# A minibinder for a Neisseriaceae penicillin-binding C-terminal domain-containing protein

Target sequence: MNREIVRKEDRRARLHKHFRGSLSQGKSKPQQINLRAGKHYPFFADCSRQCNNINLTLLRDGRTLIADTDPHASPMFGWYARQSGQYTLTLTMPNCIDRVCDYSIQVFEGSQKIL

Starting binder: MAFEEAKANIEEMLGSGVPLGKDAFRARKILMELEEAKKRGKFSDEDKKQITVLFDLYLKWKALVRDQ

This is the structural model for those sequences.
Amino acid sequence: MNREIVRKEDRRARLHKHFRGSLSQGKSKPQQINLRAGKHYPFFADCSRQCNNINLTLLRDGRTLIADTDPHASPMFGWYARQSGQYTLTLTMPNCIDRVCDYSIQVFEGSQKIL
Amino acid sequence: MAFEEAKANIEEMLGSGVPLGKDAFRARKILMELEEAKKRGKFSDEDKKQITVLFDLYLKWKALVRDQ
């Protein structure tokens, strides 16, 4: 789904990283991701149907670079990396009706800004 | 009927050439999900909420175009 939409706008775009997991209501999960300077990175997260809201935040050196905290089950944003290195990608699940809800995060790497 | 109207609205929006960024991706993703749900024969209550989101995105776009 996300790959098809991304590749429509940037034919050179490739899946860079895919994270999967589960969280309960009110919990957060940080992930580490390496980005290369000079590349554009579309970020997409999704959660299960019993989850109606997740937040996605990109950080470096303890600072928020960009976030999508709108009340959606499918946050998204783009980042142009000016520095190579390790970034933190944090998913927060404010709402989950089940005991746990599944999530996925897909990060693409491309050559042009599409988000 | 409501889905087909929402689809036509979003196709007009996406074909306009106006830069829409995140809203264009969200609209296209919702359309693709609803097309798959349509193949399964019936829209759930959640699918119907997503149809409403498409109408809201279209109205947001219409307001932006009007204010140009």

All structures and binding changes described here are computed predictions, not measurements.

## Binder helices 2 and 3

The first design is K22I+F25N+R28K+E36L, all in helix 2. Binder K22 forms a salt bridge with target D68, and binder F25 fills a largely hydrophobic patch around target I5, F44, M76 and L115. Binder R28 and E36 lie by target I5 and M1, respectively. Predicted binding deteriorates sharply versus the start. No reliable pose emerges, plausibly because the salt bridge and the aromatic packing disappear together.

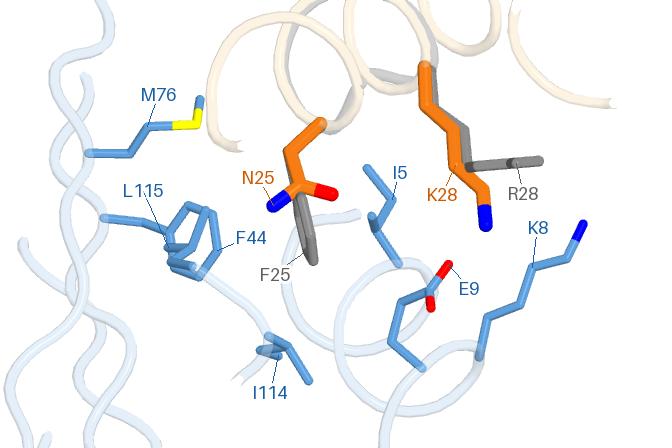
F25N+R28K overlaid on the earlier pose near target I5, K8 and F44, with old side chains gray, new ones orange and target residues blue. Each close-up shows one of several predicted models, with close polar atoms joined by dashes; the discussion ignores those that don't recur across predictions.

Consider K29T+E33N. Binder K29 pairs with target D46 and hydrogen-bonds to target N2, while binder E33 grazes target M1. The edits are predicted to hurt binding badly. The binder's placement becomes uncertain; threonine probably lacks the reach and charge to replace lysine.

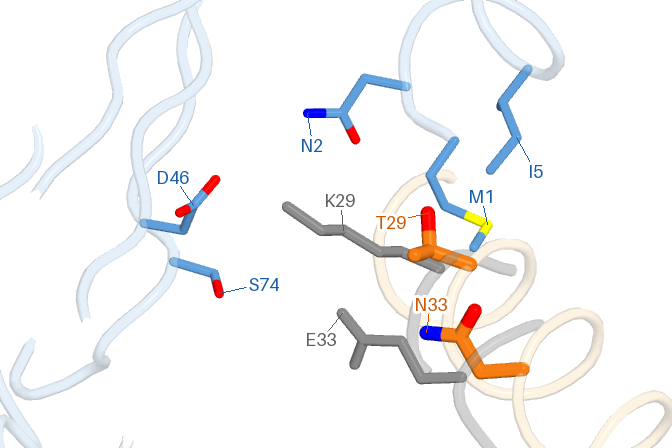
K29T+E33N beside target M1, N2 and D46.

F25V+E46R shrinks the side chain on the hydrophobic patch and reverses a charge in helix 3 that has no steady partner. For predicted binding, the pair is beneficial, and it is carried forward. Binder V25 still meets target F44, M76 and L115, while binder R46 hydrogen-bonds to the backbone of target C47, S48 and C51. Arginine's several donors suit backbone carbonyls and may supply a second anchor, though either edit could contribute.

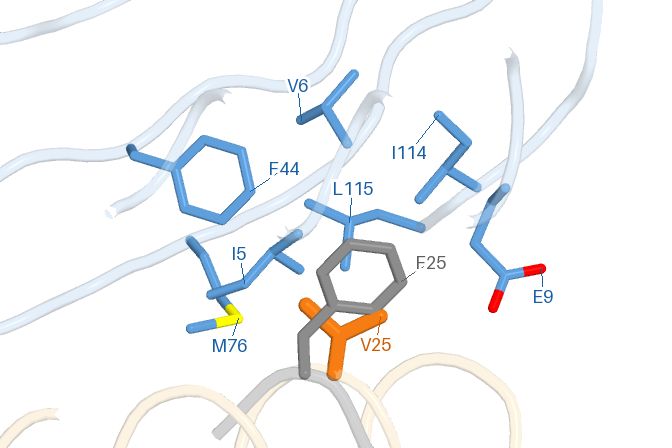
F25V among target I5, F44, M76 and L115.

Next is K22R+E33L+E36Y+Q50Y. Binder K22 holds target D68 and M76, and binder E33 touches target M1 near the like charge of target D46; binder E36 and Q50 make little or no contact. With these edits in place, modelled binding is stronger than for the best design so far, and all four are kept. Binder R22 preserves the lysine's contacts, binder L33 rests on target M1, and binder Y36 has no steady partner. Binder Y50 lies against target H72 and hydrogen-bonds to target S74. Both this added contact and the relief of repulsion may help.

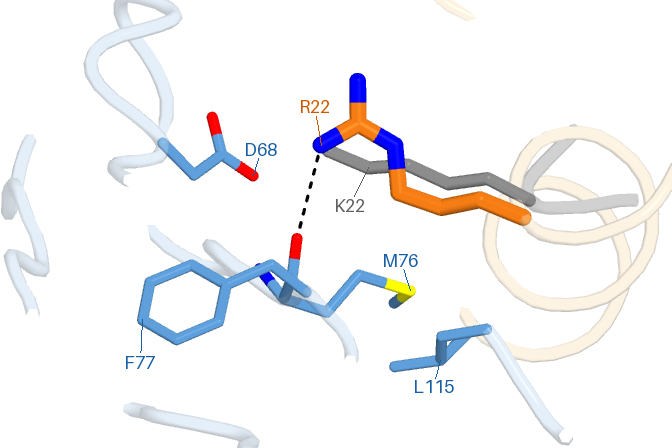
K22R beside target D68, M76 and L115.

## Around target D46 and the C47–C51 backbone

K29S+R46M replaces the binder's partners for target D46 and for the backbone of target C47, S48 and C51. Grafting it onto the best design so far greatly loosens the predicted grip. No dependable pose remains, likely because serine cannot form the salt bridge and methionine's side chain cannot donate hydrogen bonds.

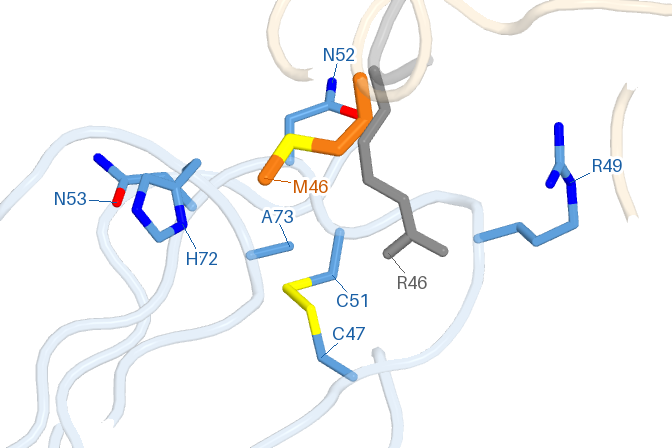
R46M superimposed on the earlier pose near target C47, C51 and N52.

K29F+L33N+S44A+V53F changes the same lysine, the leucine on target M1, a loop serine without contacts and a helix 3 valine that brushes target H72. Predicted affinity stands far below that of the best design so far. The complex has no clear arrangement. Loss of the lysine's polar bonds is one plausible cause among several.

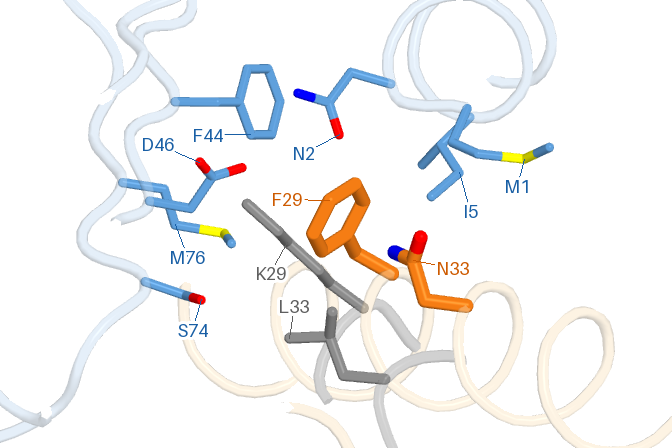
K29F+L33N with target M1, N2 and D46.

In V25T+R28F+R40K+R46A, the original valine sits on the hydrophobic patch, binder R28 and R40 lie near target K8 and R49, and binder R46 holds the target backbone. Computed binding deteriorates versus the best design so far. Binder T25 loses target I5 and F44, and binder A46 touches only target N52. These losses apparently outweigh any benefit from binder F28 shedding a charge and meeting target I5.

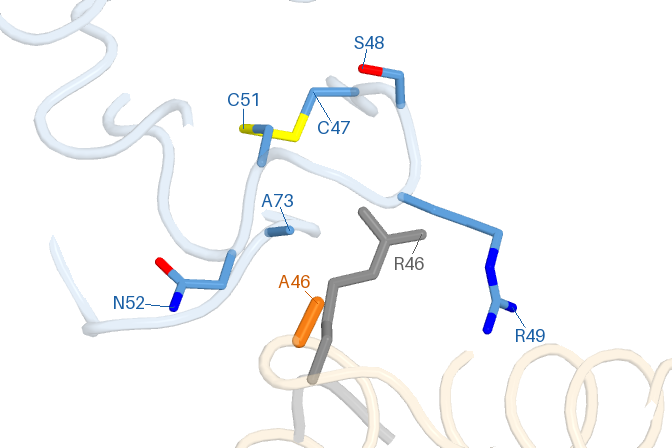
R46A beside target C47, S48, C51 and N52.

Take R22K+V25F+K38H+R46E. It restores the starting residues opposite target D68, the hydrophobic patch and the C47–C51 backbone, and alters binder K38, which has no steady contact. It is predicted to hurt binding severely. No trustworthy pose is found. Losing the backbone bonds may matter, but cannot be the whole explanation, since the starting binder docks without them.

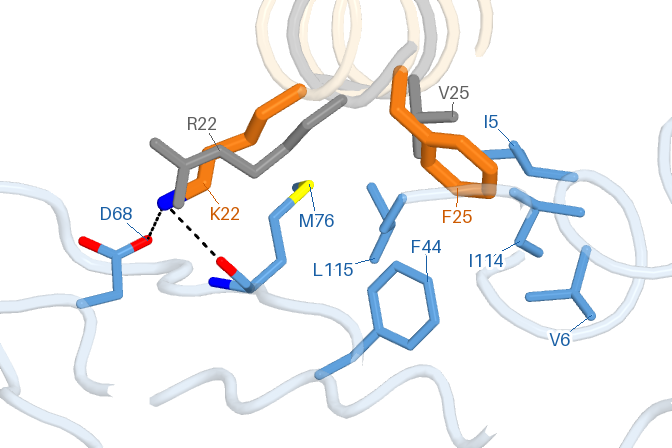
V25F+R22K near target F44, D68 and M76.

## The hydrophobic patch and its surroundings

V25E+Y50Q replaces the valine against target I5, F44, M76 and L115 and the tyrosine against target H72 and S74. For predicted binding, this is very harmful. Binder E25 gains a salt bridge to target K8, but approaches target E9 and leaves target F44 and M76. Binder Q50 lacks the hydrogen bond to target S74. One new ion pair seems a poor exchange for the lost packing.

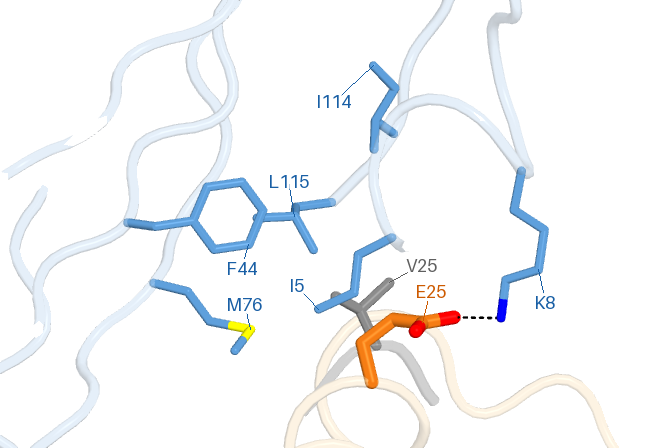
V25E among target I5, K8, F44 and M76.

K29M+R46E changes the lysine bonded to target N2 and D46 and the arginine on the target backbone. With both edits in place, modelled binding is much weaker than for the best design so far. The pose is unresolved. Methionine offers roughly lysine's length without its charge, and glutamate cannot donate to carbonyls, so both anchors are probably lost.

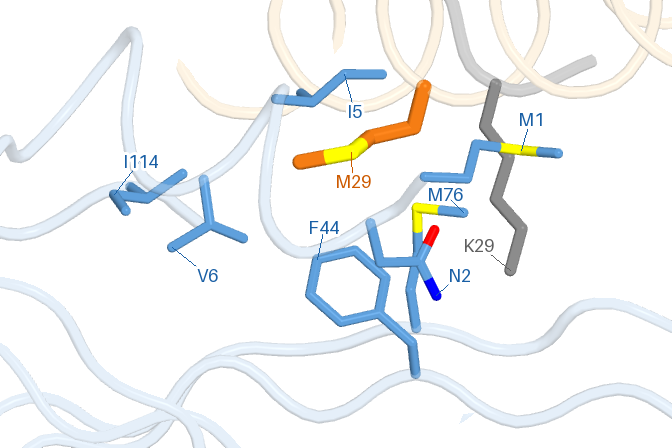
K29M near target M1, N2, I5 and M76.

R22P+V25K+K29E+R46E alters the residues facing target D68, the hydrophobic patch, target D46 and the C47–C51 backbone. Adding it to the best design so far is expected to loosen the grip drastically. No convincing pose results. Proline may disturb helix 2, lysine brings charge to a nonpolar surface, and binder E29 would face another acid.

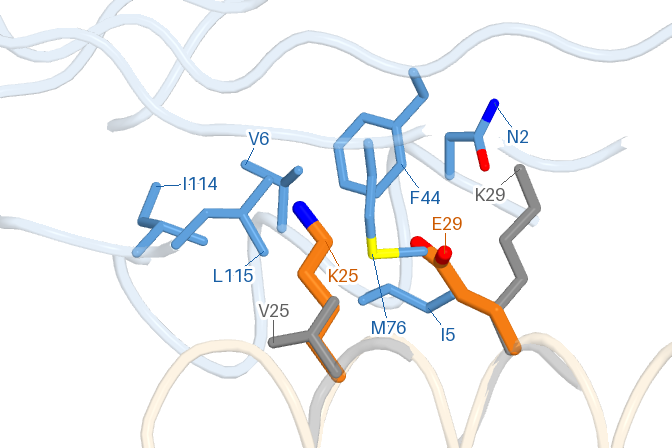
K29E+V25K laid onto the earlier pose near target N2, I5, F44 and M76.

## The binder's periphery

A2S+W61F changes a loop residue near the binder's N-terminus and an aromatic residue in helix 3, neither in steady contact with the target. Predicted affinity stands above that of the best design so far, and both edits are carried forward. Neither new residue engages the target, and binder Y50 no longer lies against target H72. The contacts do not explain the gain.

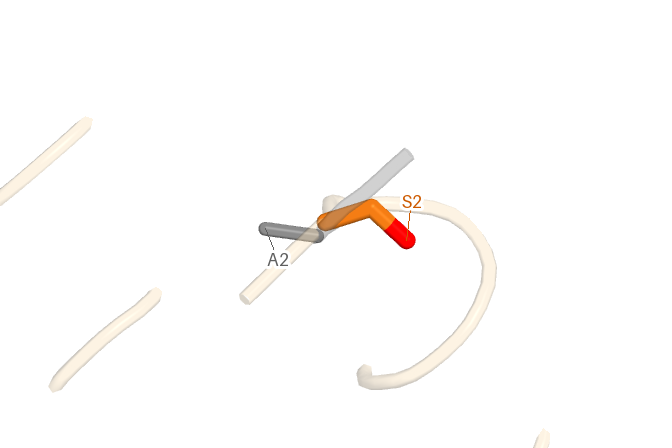
A2S, with no target residue near enough to draw.

## Around target D68 and M1

R22K+V25K+Y36K+R46E replaces the partner of target D68, the valine on the patch, a tyrosine without steady contacts and the arginine on the target backbone. Predicted binding deteriorates steeply versus the best design so far. The binder cannot be placed reliably. Earlier designs accommodate lysine at binder position 22, so the edits at 25 and 46 are likelier causes.

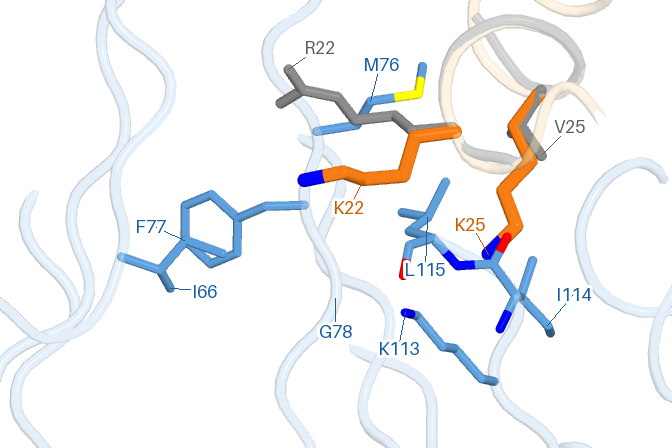
V25K+R22K overlaid on the earlier pose near target M76, I114 and L115.

Now consider R22E+L33E. Binder R22 pairs with target D68 and hydrogen-bonds to the backbone of target M76; binder L33 touches target M1. The edits hurt predicted binding greatly. Binder E22 retains only target L115, binder R26 also loses its salt bridge to target D68, and binder E33 sits near target D46. Repulsion at both target aspartates is a reasonable reading.

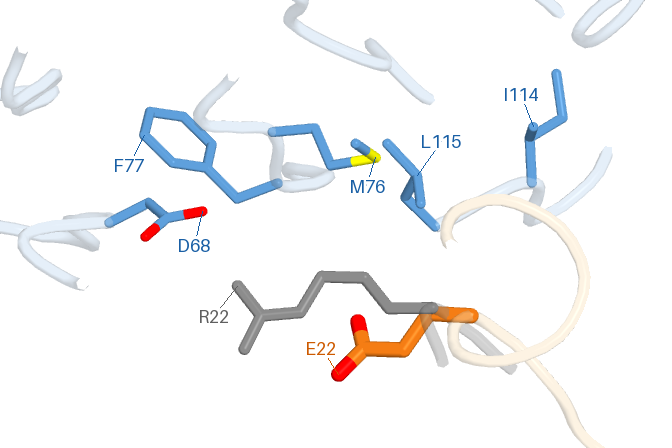
R22E beside target D68, M76 and L115.

L33E+Y36K exchanges the leucine on target M1 and the unengaged tyrosine one turn along helix 2. For modelled binding, the pair is harmful. Both new side chains touch target M1, but binder K29 stops resting against target M1 and M76. The added charges may unsettle this packing, and a new salt bridge from binder R22 to target D70 evidently does not compensate.

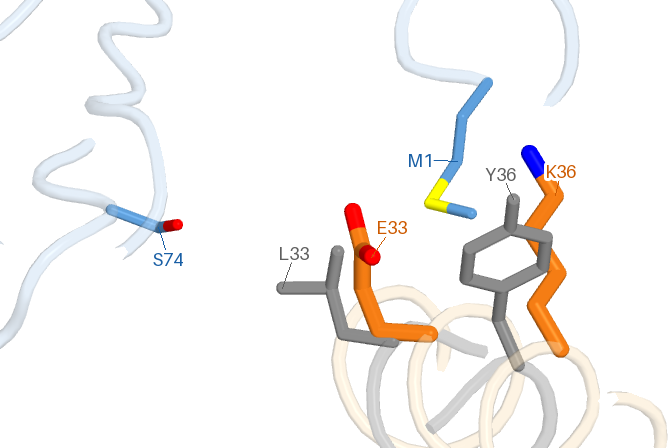
L33E+Y36K with target M1 and S74.

R22E+Y36K combines that tyrosine edit with a charge reversal at the arginine holding target D68. With it in place, computed binding is far weaker than for the best design so far. Binder K36 reaches target M1, but binder E22 loses target D68 and M76, and binder R26 loses its hydrogen bonds to target H72 and S74. Both R22E pairs fare worse than L33E+Y36K, which suggests that R22E is the costliest of the three edits, although it is never tested alone.

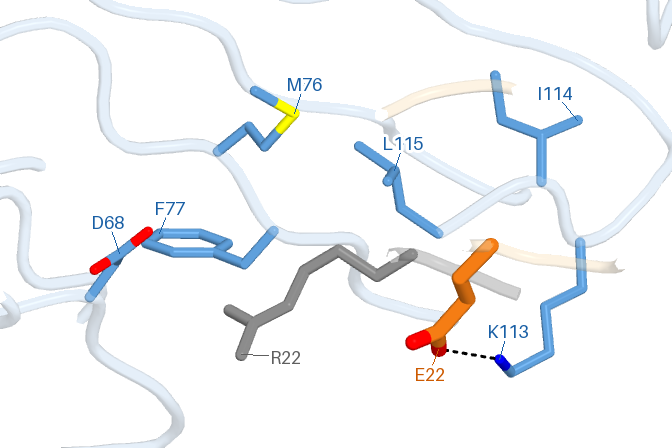
R22E near target D68, M76, I114 and L115.

R22E+R26N+L33R+K49T replaces both arginines paired with target D68, the leucine on target M1 and a helix 3 lysine that skims target N52 and P71. Grafting it onto the best design so far loosens the predicted grip by a wide margin. No well-defined pose survives, plausibly because target D68 loses both positive partners and faces an acid instead.

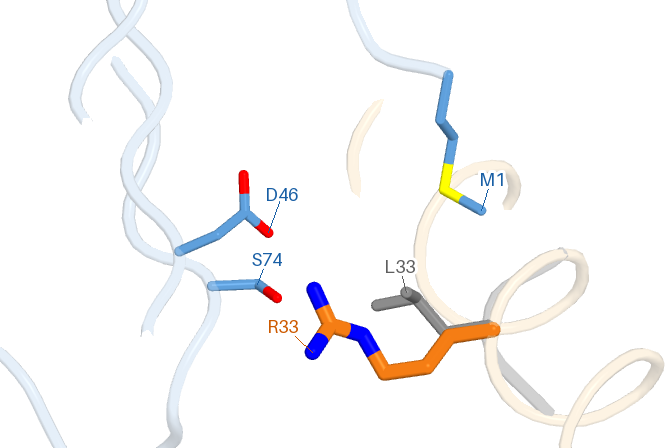
L33R superimposed on the earlier pose near target M1, D46 and S74.

## Binder helix 3 and the target loops

L33F+R46H puts rings in place of the leucine on target M1 and the arginine bonded to target C47, S48 and C51. Expected affinity stands far below that of the best design so far. Binder F33 keeps target M1, but binder H46 touches only target R49, and binder V25 leaves target F44. Histidine is probably too short to reproduce arginine's hydrogen bonds.

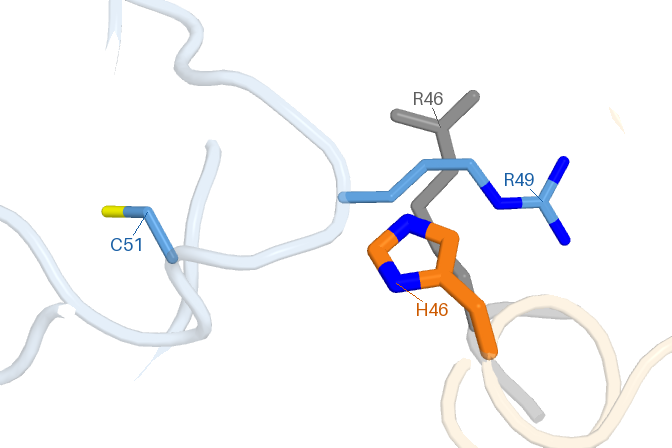
R46H near target R49 and C51, with the old binder laid onto the new pose.

R46A+K49H changes that same arginine and the lysine lightly touching target N52 and P71. Predicted binding deteriorates heavily versus the best design so far. Binder H49 hydrogen-bonds to the backbone of target P71 and meets target H72, while binder A46 keeps only target N52, and binder R26 loses its bond to target S74. The new contacts appear unable to replace those lost.

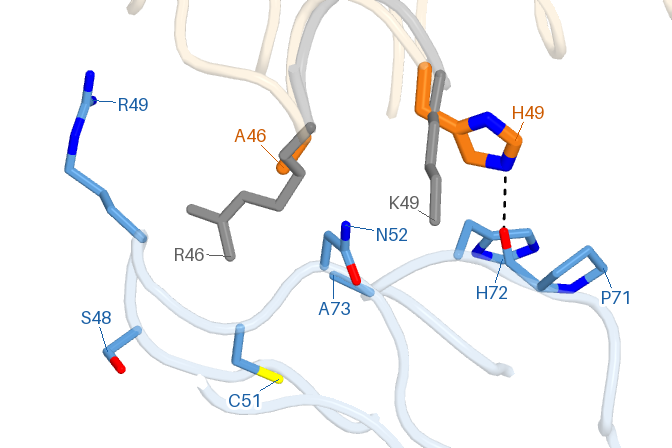
R46A+K49H among target C51, N52, P71 and H72.

## What the target wants

The best design overall carries A2S+K22R+F25V+E33L+E36Y+E46R+Q50Y+W61F. It is predicted to bind far better than the start, with a confidently modelled interface.

Final binder: MSFEEAKANIEEMLGSGVPLGRDAVRARKILMLLEYAKKRGKFSDRDKKYITVLFDLYLKFKALVRDQ

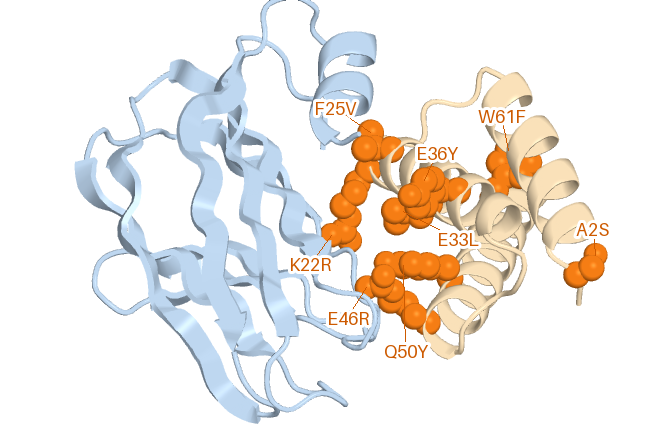
The final complex, with the target pale blue, the binder pale orange and side chains that differ from the start as orange spheres.

On binder helix 2, the predictions favor long, positive side chains opposite the target's aspartates: binder R22 and R26 for target D68, and binder K29 for target D46 and N2. They also favor nonpolar side chains alongside these, with binder V25 on target F44, M76 and L115, and binder M32 and L33 on target M1.

On helix 3, they favor arginine at binder position 46, whose reach and hydrogen-bond donors suit the backbone of target C47, S48 and C51. Binder Y50 and V53 extend the interface to target S74 and H72, respectively.

The predictions disfavor acids at binder positions 22 and 33, polar or charged residues at 25, and replacement of binder K29 or R46. Because every design combines edits, these preferences are inferences from recurring patterns, and no single edit's effect is isolated.